The binder, a nanobody, covered a mostly helical surface of a bacterial DUF211 domain-containing protein. Two helical stretches and their neighbouring loops formed the site. One stretch carried glutamates and a lysine around small nonpolar residues, while the other offered mainly alanines, hydroxyl-bearing side chains and a leucine.

Target sequence: MESVKRVVLDVLKPHQPNALEFSKAIAEVGNDYRVKLTVVEVDENTETLQIEIIGSSIDFEAVQATITSLGGSLHSIDEVEVLSEEDTE

Starting nanobody sequence: QLQLVESGGGLVQPGGSLRLSCEASGFTSDKRNNYWYRQAPGKQRELVAFILLKGTTNLADSVKGRFTISRDNAKNTVYLQMNSLRPEDTAIYYCVTLDLGGGSAPLYWGKGTPVTVSS

A model of the two together, with the target as the first chain:
Amino acid sequence: MESVKRVVLDVLKPHQPNALEFSKAIAEVGNDYRVKLTVVEVDENTETLQIEIIGSSIDFEAVQATITSLGGSLHSIDEVEVLSEEDTE
Amino acid sequence: QLQLVESGGGLVQPGGSLRLSCEASGFTSDKRNNYWYRQAPGKQRELVAFILLKGTTNLADSVKGRFTISRDNAKNTVYLQMNSLRPEDTAIYYCVTLDLGGGSAPLYWGKGTPVTVSS
């Protein structure tokens, strides 16, 4: 069974909501997510972000939907770490 | 069937107030993020307010101090209280829900409720 442990995303967001509120919304997708948001560039209307998410099993569809729900746009998945775990459950 | 039903829109004079409601039905849990978007004629959709599952709220700068978002989970209803309305608040207001209680986290949009602020 594979699980996504870490992603790094290139995201374009409007100026609102701010970086803190954007990060909180993503972190609230999971119970154990660690979110690091770095503002890479600020333009007149938008901000380009690098978002690192670490968790035991990252729900990428929920993360992407959360980004979209806040007016953000996922440009690329820059890094992904997947762990192949023994099926022990 | 999953539904979001907005109500409370209408015609109001500048300086007036409206309270929008968005009632959710057919959802299997109350684990949701809720959002209000608006779209004025000829403009792109704008995020106005949101309330996250844990109760964190946010309001766009253009409406801070005039609008308030709240949620009543017992009634599956989200509210947008709009005070001191201005002509530039004229738009169709959309209720939006991200369902965090399901596996795929689907995003649902209401059909919208029009708000007109005019003398």

Every structure and binding outcome described here was predicted by computation, and none was measured. Residues were numbered sequentially along each chain, without an antibody numbering scheme. Each candidate was made from, and compared with, the best design up to that point, called the template.

## Candidate 1: L52F

In the binder's CDR2, Leu52 rested against Ala25 and Glu28 of the target. Predicted binding after L52F was weaker. The phenylalanine kept Ala25 but exchanged Glu28 for target Thr66. Elsewhere, binder Tyr37 lost its hydrogen bond to the backbone of target Gly71, and binder Ala105 left target Ala62, suggesting that the larger ring had shifted the fit.

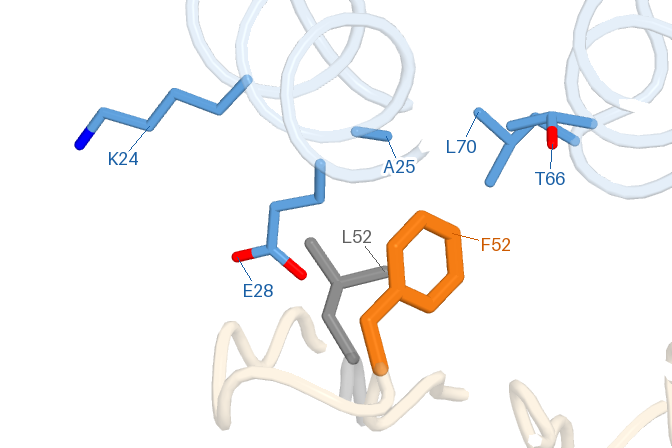
L52F, with the old side chain in gray, the new one in orange, and target Lys24, Ala25, Glu28, Thr66 and Leu70 in blue. Only one of the repeated predictions is pictured each time, with dashes for its possible hydrogen bonds; the discussion ignores those that don't recur across predictions.

## Candidate 2: L107S

Binder Leu107, in CDR3, lay against target Ser69. In the prediction, L107S was a large regression from the template. The nanobody could not be placed reliably, so the serine's contacts were unknown. A small polar side chain probably could not supply the nonpolar cover that leucine had given this helix.

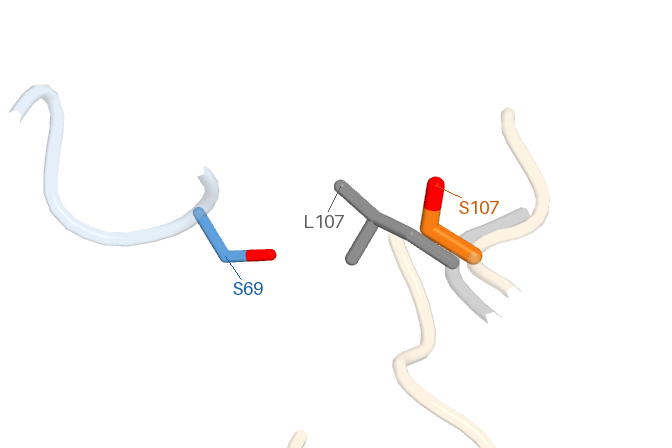
L107S beside target Ser69.

## Candidate 3: K54N

Lys54 of the binder's CDR2 leaned on target Glu28. Under the K54N replacement, interaction with the target was predicted to be strongly disfavoured. No dependable bound arrangement emerged. Asparagine is shorter than lysine and uncharged, so it may have lacked both the reach and the electrostatic attraction suited to the glutamate.

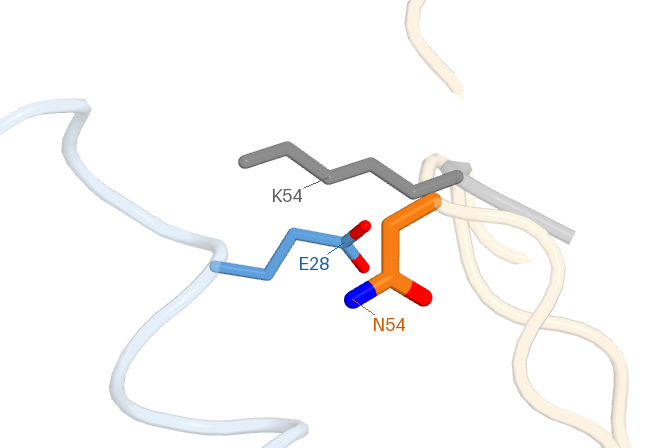
K54N beside target Glu28.

## Candidate 4: N58S

Binder Asn58, in CDR2, only grazed target Pro17 and Glu21. With N58S in place, modelled binding rose. The serine formed a hydrogen bond to Glu21, probably because its short side chain placed a hydroxyl where the carboxylate could accept it. This candidate became the template.

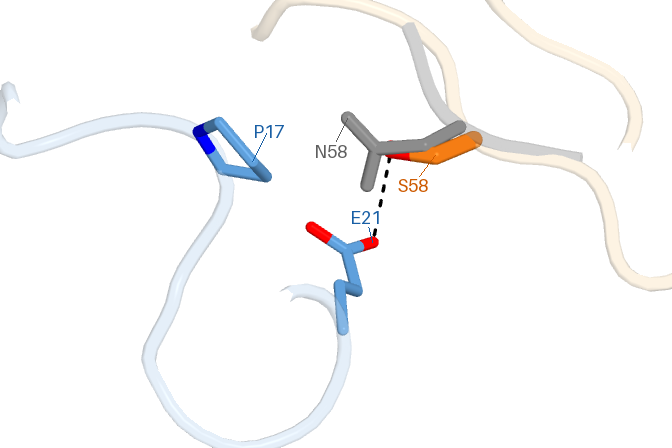
N58S with target Pro17 and Glu21.

## Candidate 5: Y35K

Tyr35, in the binder's CDR1, was hydrogen-bonded to target Ser69 and lay against both Ser69 and Leu70. Computed binding after Y35K was much weaker. Lysine bonded to the Ser69 backbone but did not reproduce the ring's packing. Binder Leu47 and Leu107 also lost contact with Leu70 and Ser69, respectively, and binder Asp61 lost its backbone hydrogen bond to target Gln16.

New contacts from binder Leu52 to target Lys24 and from the binder's Leu53 backbone to target Glu28 did not compensate. The aromatic ring appeared to support the surrounding packing in a way that a flexible, charged chain could not.

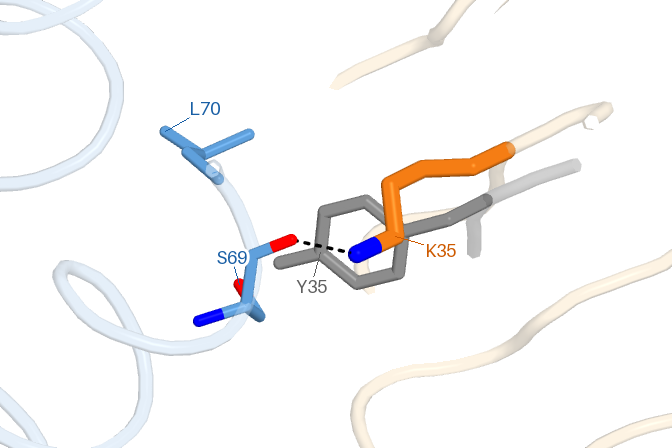
Y35K with target Ser69 and Leu70.

## Candidate 6: L98Y+A105V

In the binder's CDR3, Leu98 covered target Ala65 and Thr66, and Ala105 met target Ala62. The L98Y+A105V pair marked a steep predicted decline from the template. The complex was too uncertain for contacts to be assigned. Both replacements added bulk against a closely approached helix, which made crowding plausible, although neither could be blamed individually.

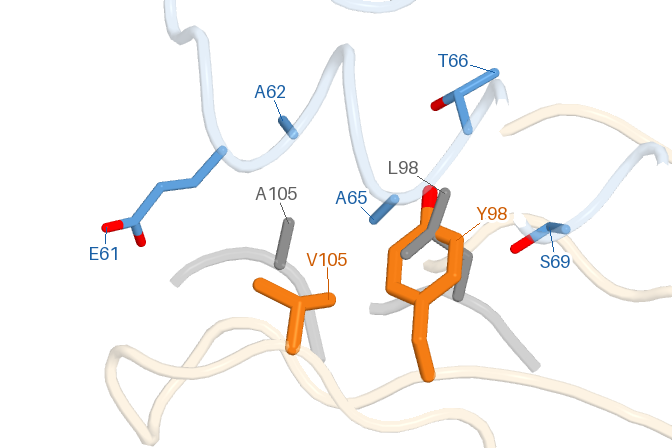
L98Y+A105V with target Glu61, Ala62, Ala65, Thr66 and Ser69.

## Candidate 7: F50N+L52Y

Within CDR2, binder Phe50 sat on target Pro17 and Leu70, while Leu52 touched target Ala25 and Glu28. Under F50N+L52Y, the modelled interaction was heavily disfavoured, and the nanobody found no well-defined position. Asparagine may have left a nonpolar patch poorly covered, and tyrosine may have been too bulky at position 52, as phenylalanine had seemed to be. The two effects were not separable.

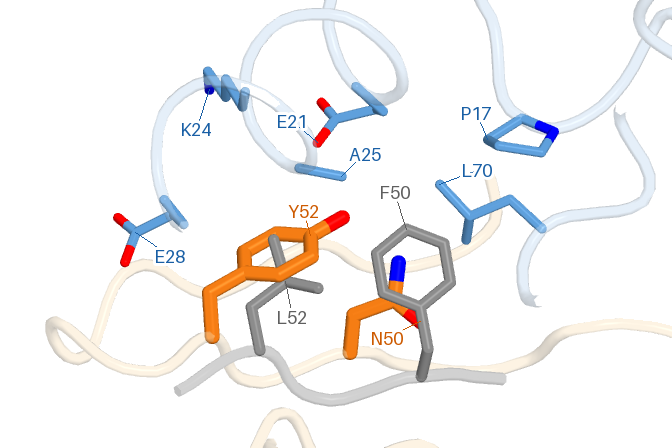
F50N+L52Y with target Pro17, Glu21, Lys24, Ala25, Glu28 and Leu70.

## Candidate 8: T56P

In the template, Thr56 of CDR2 made a hydrogen bond to target Glu28. With T56P in place, predicted binding fell. Proline still touched Glu28 but no longer bonded to it. Because proline both lacks a hydroxyl and restricts the backbone, the cost may have come from loop geometry as well as from lost polarity.

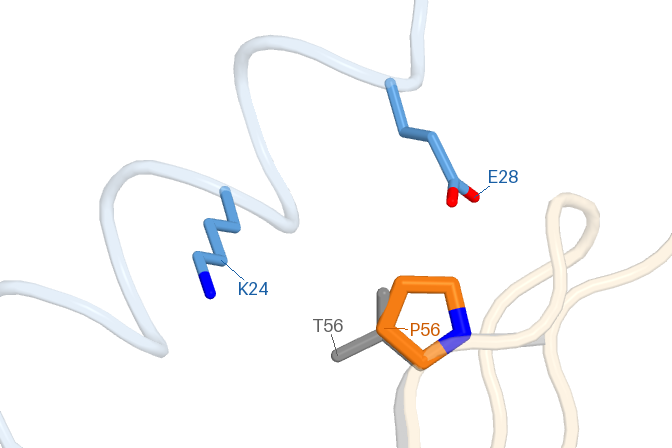
T56P with target Lys24 and Glu28.

## Candidate 9: F50R

This replacement removed the ring of binder Phe50 from target Pro17 and Leu70. Binding after F50R was predicted to be far weaker. No trustworthy complex was obtained, but a likely explanation was the cost of burying arginine's charged group against two nonpolar residues.

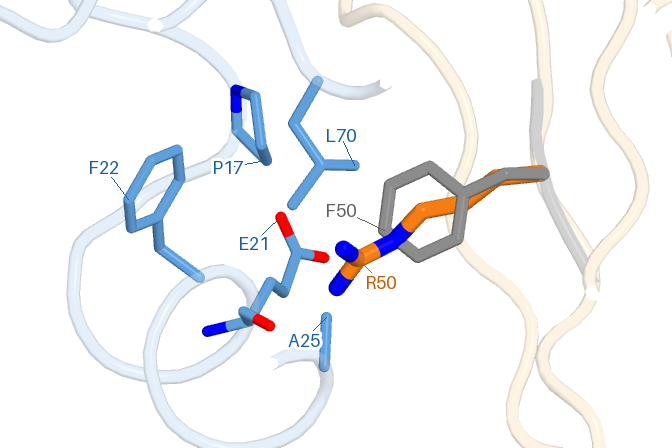
F50R laid onto the template's pose, with target Pro17, Glu21, Phe22, Ala25 and Leu70.

## Candidate 10: L52Q+L53K

Binder Leu52 contacted target Ala25 and Glu28, whereas its CDR2 neighbour Leu53 merely brushed Glu28. Relative to the template, L52Q+L53K was computed to be a major setback. The binding geometry remained unresolved. Although lysine could in principle attract Glu28, making both leucines polar probably removed useful nonpolar surface or unsettled the loop.

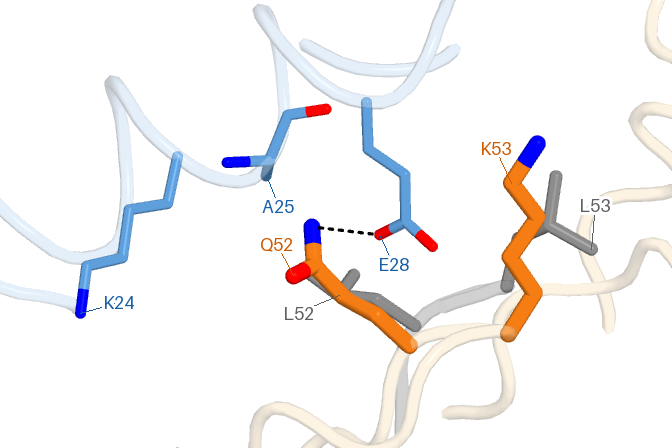
L52Q+L53K with target Lys24, Ala25 and Glu28.

## Candidate 11: S58D

The template's Ser58 donated a hydrogen bond to target Glu21. Under the S58D replacement, interaction with the target was disfavoured in the model. Aspartate lay against Glu21 without that bond, bringing two negative charges close together. Repulsion in place of a favourable polar contact was the likely cause.

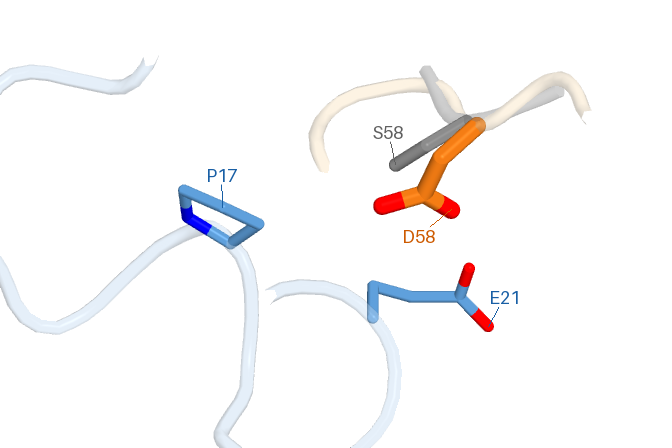
S58D with target Pro17 and Glu21.

## Candidate 12: L52F+A105P

Binder Leu52 met target Ala25 and Glu28 on one helix, and binder Ala105 met target Ala62 on the other. With L52F+A105P in place, computed binding dropped. Phenylalanine this time retained both partners and also reached target Leu70, but proline made no lasting contact with the target. The lost Ala62 contact may have contributed, although L52F had already fared worse alone on the starting design.

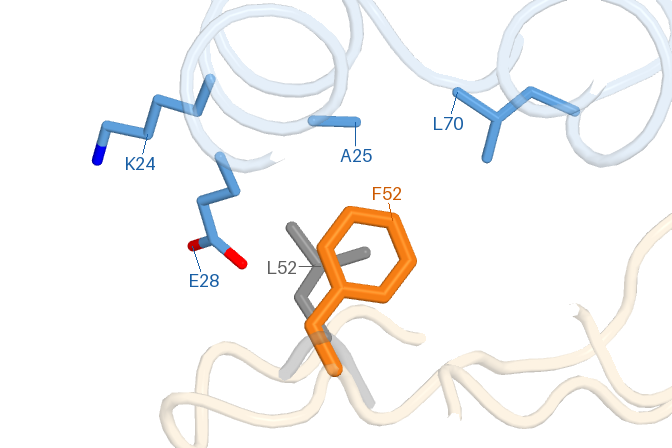
The L52F replacement with target Lys24, Ala25, Glu28 and Leu70.

## Candidate 13: Y35F+S58D

This pair removed two binder hydroxyls, that of Tyr35, bonded to target Ser69, and that of Ser58, bonded to target Glu21. Modelled binding after Y35F+S58D was weaker. Phenylalanine preserved the ring's packing against Ser69 and Leu70, and aspartate touched Glu21, but both hydrogen bonds were gone. Since S58D alone had also been unfavourable, the value of the tyrosine hydroxyl remained uncertain.

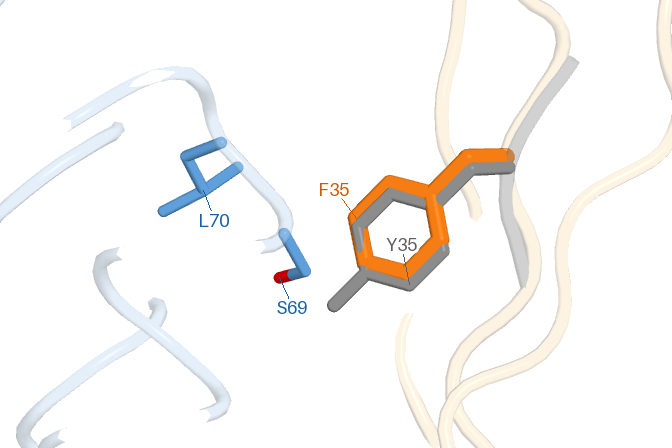
The Y35F replacement with target Ser69 and Leu70.

## Candidate 14: T28I

Thr28, in the binder's CDR1, had no persistent contact with the target. T28I registered as a predicted improvement on the template. Isoleucine made no such contact either, and the only gain was closer packing of binder Ser58 against target Glu21. The contacts therefore did not readily explain the result. T28I was carried forward with N58S.

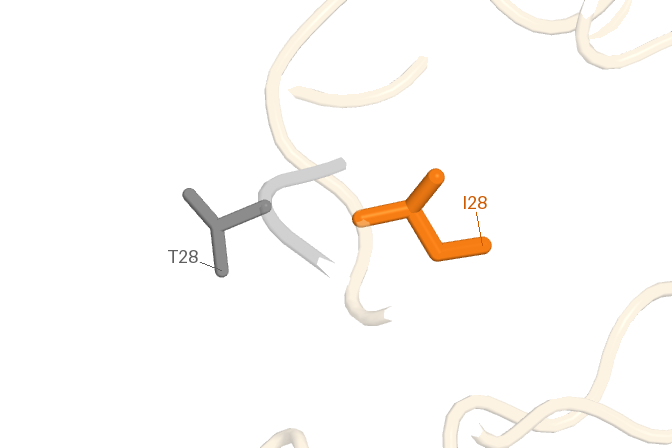
T28I, with no target residue near enough to be drawn.

## Candidate 15: L100Y

Binder Leu100, in CDR3, made only glancing contact with target Val29, Ala62 and Thr66. Under L100Y, the predicted interaction was essentially unaffected. Tyrosine settled against Val29 and Ala62 and hydrogen-bonded to Thr66, but binder Ala105 lost its own contact with Ala62. Gain and loss may have cancelled, and the template was retained.

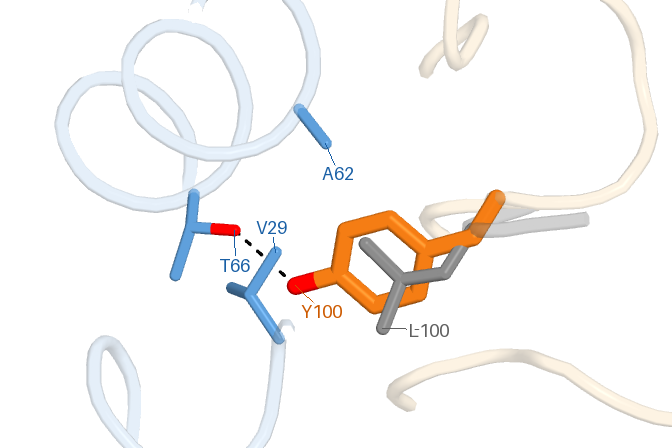
L100Y with target Val29, Ala62 and Thr66.

## Candidate 16: F50L+T56S

Binder Phe50 spanned target Pro17 and Leu70, and binder Thr56 held its hydrogen bond to target Glu28. With F50L+T56S in place, predicted binding rose. Leu50 kept only Pro17, and Ser56 just skimmed target Lys24. Binder Leu47 also left Leu70, and binder Asp61 lost its packing and backbone hydrogen bond with target Gln16.

In return, binder Leu52 reached Lys24 and binder Leu53 closed onto Glu28. The smaller side chains may have let CDR2 settle against the charged helix, although the contacts gave only a partial explanation and neither replacement was tested alone. Both entered the template.

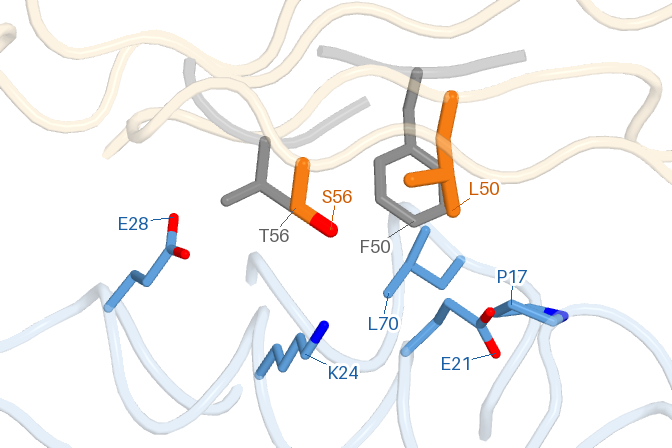
F50L+T56S with target Pro17, Glu21, Lys24, Glu28 and Leu70.

## Candidate 17: L52W+S56D

Binder Leu52 now lay across target Lys24, Ala25 and Glu28, while binder Ser56 scarcely reached Lys24. L52W+S56D was a large computed regression from the template. Tryptophan kept the leucine's partners and added target Glu21, and aspartate packed against Lys24 and formed a salt bridge with it. However, binder Leu50 lost target Pro17, and binder Lys54 no longer packed against Glu28. The bulky indole may have displaced its neighbours, but its effect could not be separated from the aspartate's.

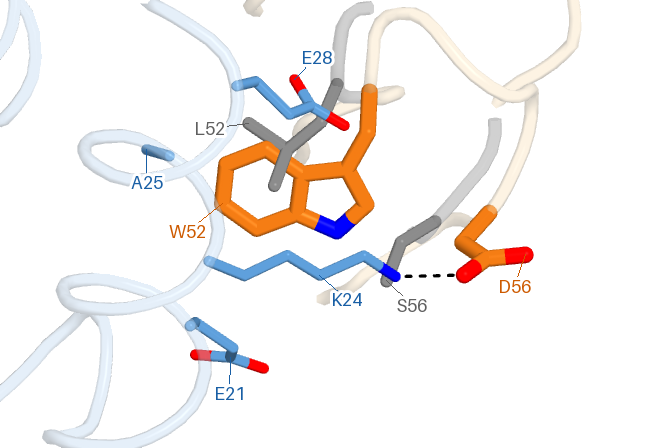
L52W+S56D with target Glu21, Lys24, Ala25 and Glu28.

## The resulting design and the target's preferences

The best design was candidate 16, which carried T28I+F50L+T56S+N58S. Its predicted binding was far better than that of the starting nanobody, and its interface was modelled with confidence.

Final nanobody sequence: QLQLVESGGGLVQPGGSLRLSCEASGFISDKRNNYWYRQAPGKQRELVALILLKGSTSLADSVKGRFTISRDNAKNTVYLQMNSLRPEDTAIYYCVTLDLGGGSAPLYWGKGTPVTVSS

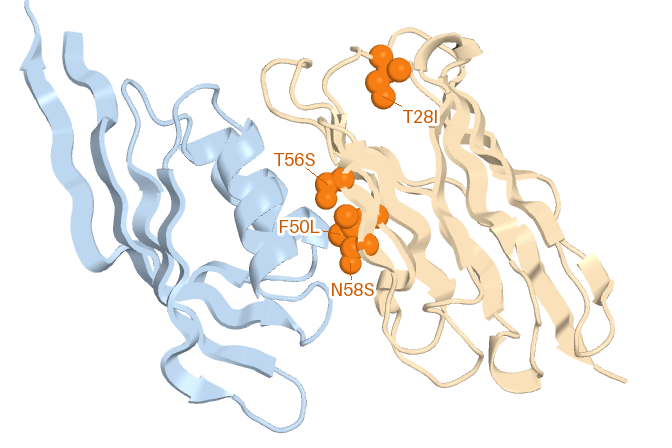
The whole final complex, with the target in pale blue, the binder in pale orange and the side chains that differ from the start as orange spheres.

Around target Ser69 and Leu70, the predictions favoured an aromatic ring at binder position 35 and leucine at 107, with framework Tyr37 bonding to the Ser69 backbone. Along the same helix, binder Leu98 covered target Ala65 and Thr66, and the small Ala105 met target Ala62. At the target's loop, binder Leu47 and a nonpolar residue at position 50 covered Pro17, while binder Asp61 bonded to Gln16. On the charged helix, the preferred arrangement had binder Leu52 across Lys24, Ala25 and Glu28, binder Leu53 and Lys54 at Glu28, and a small, neutral serine at position 58 facing Glu21.

The predictions argued against lysine at binder position 35, arginine at 50, proline at 56, aspartate at 58, and short polar substitutes for Lys54 or Leu107. Every candidate with an aromatic residue at 52 fared worse, as did the one that enlarged 98 and 105 together. Overall, they favoured moderately sized side chains that let the nanobody meet both helices at once, and larger residues that gained contacts while their neighbours lost them brought no predicted benefit.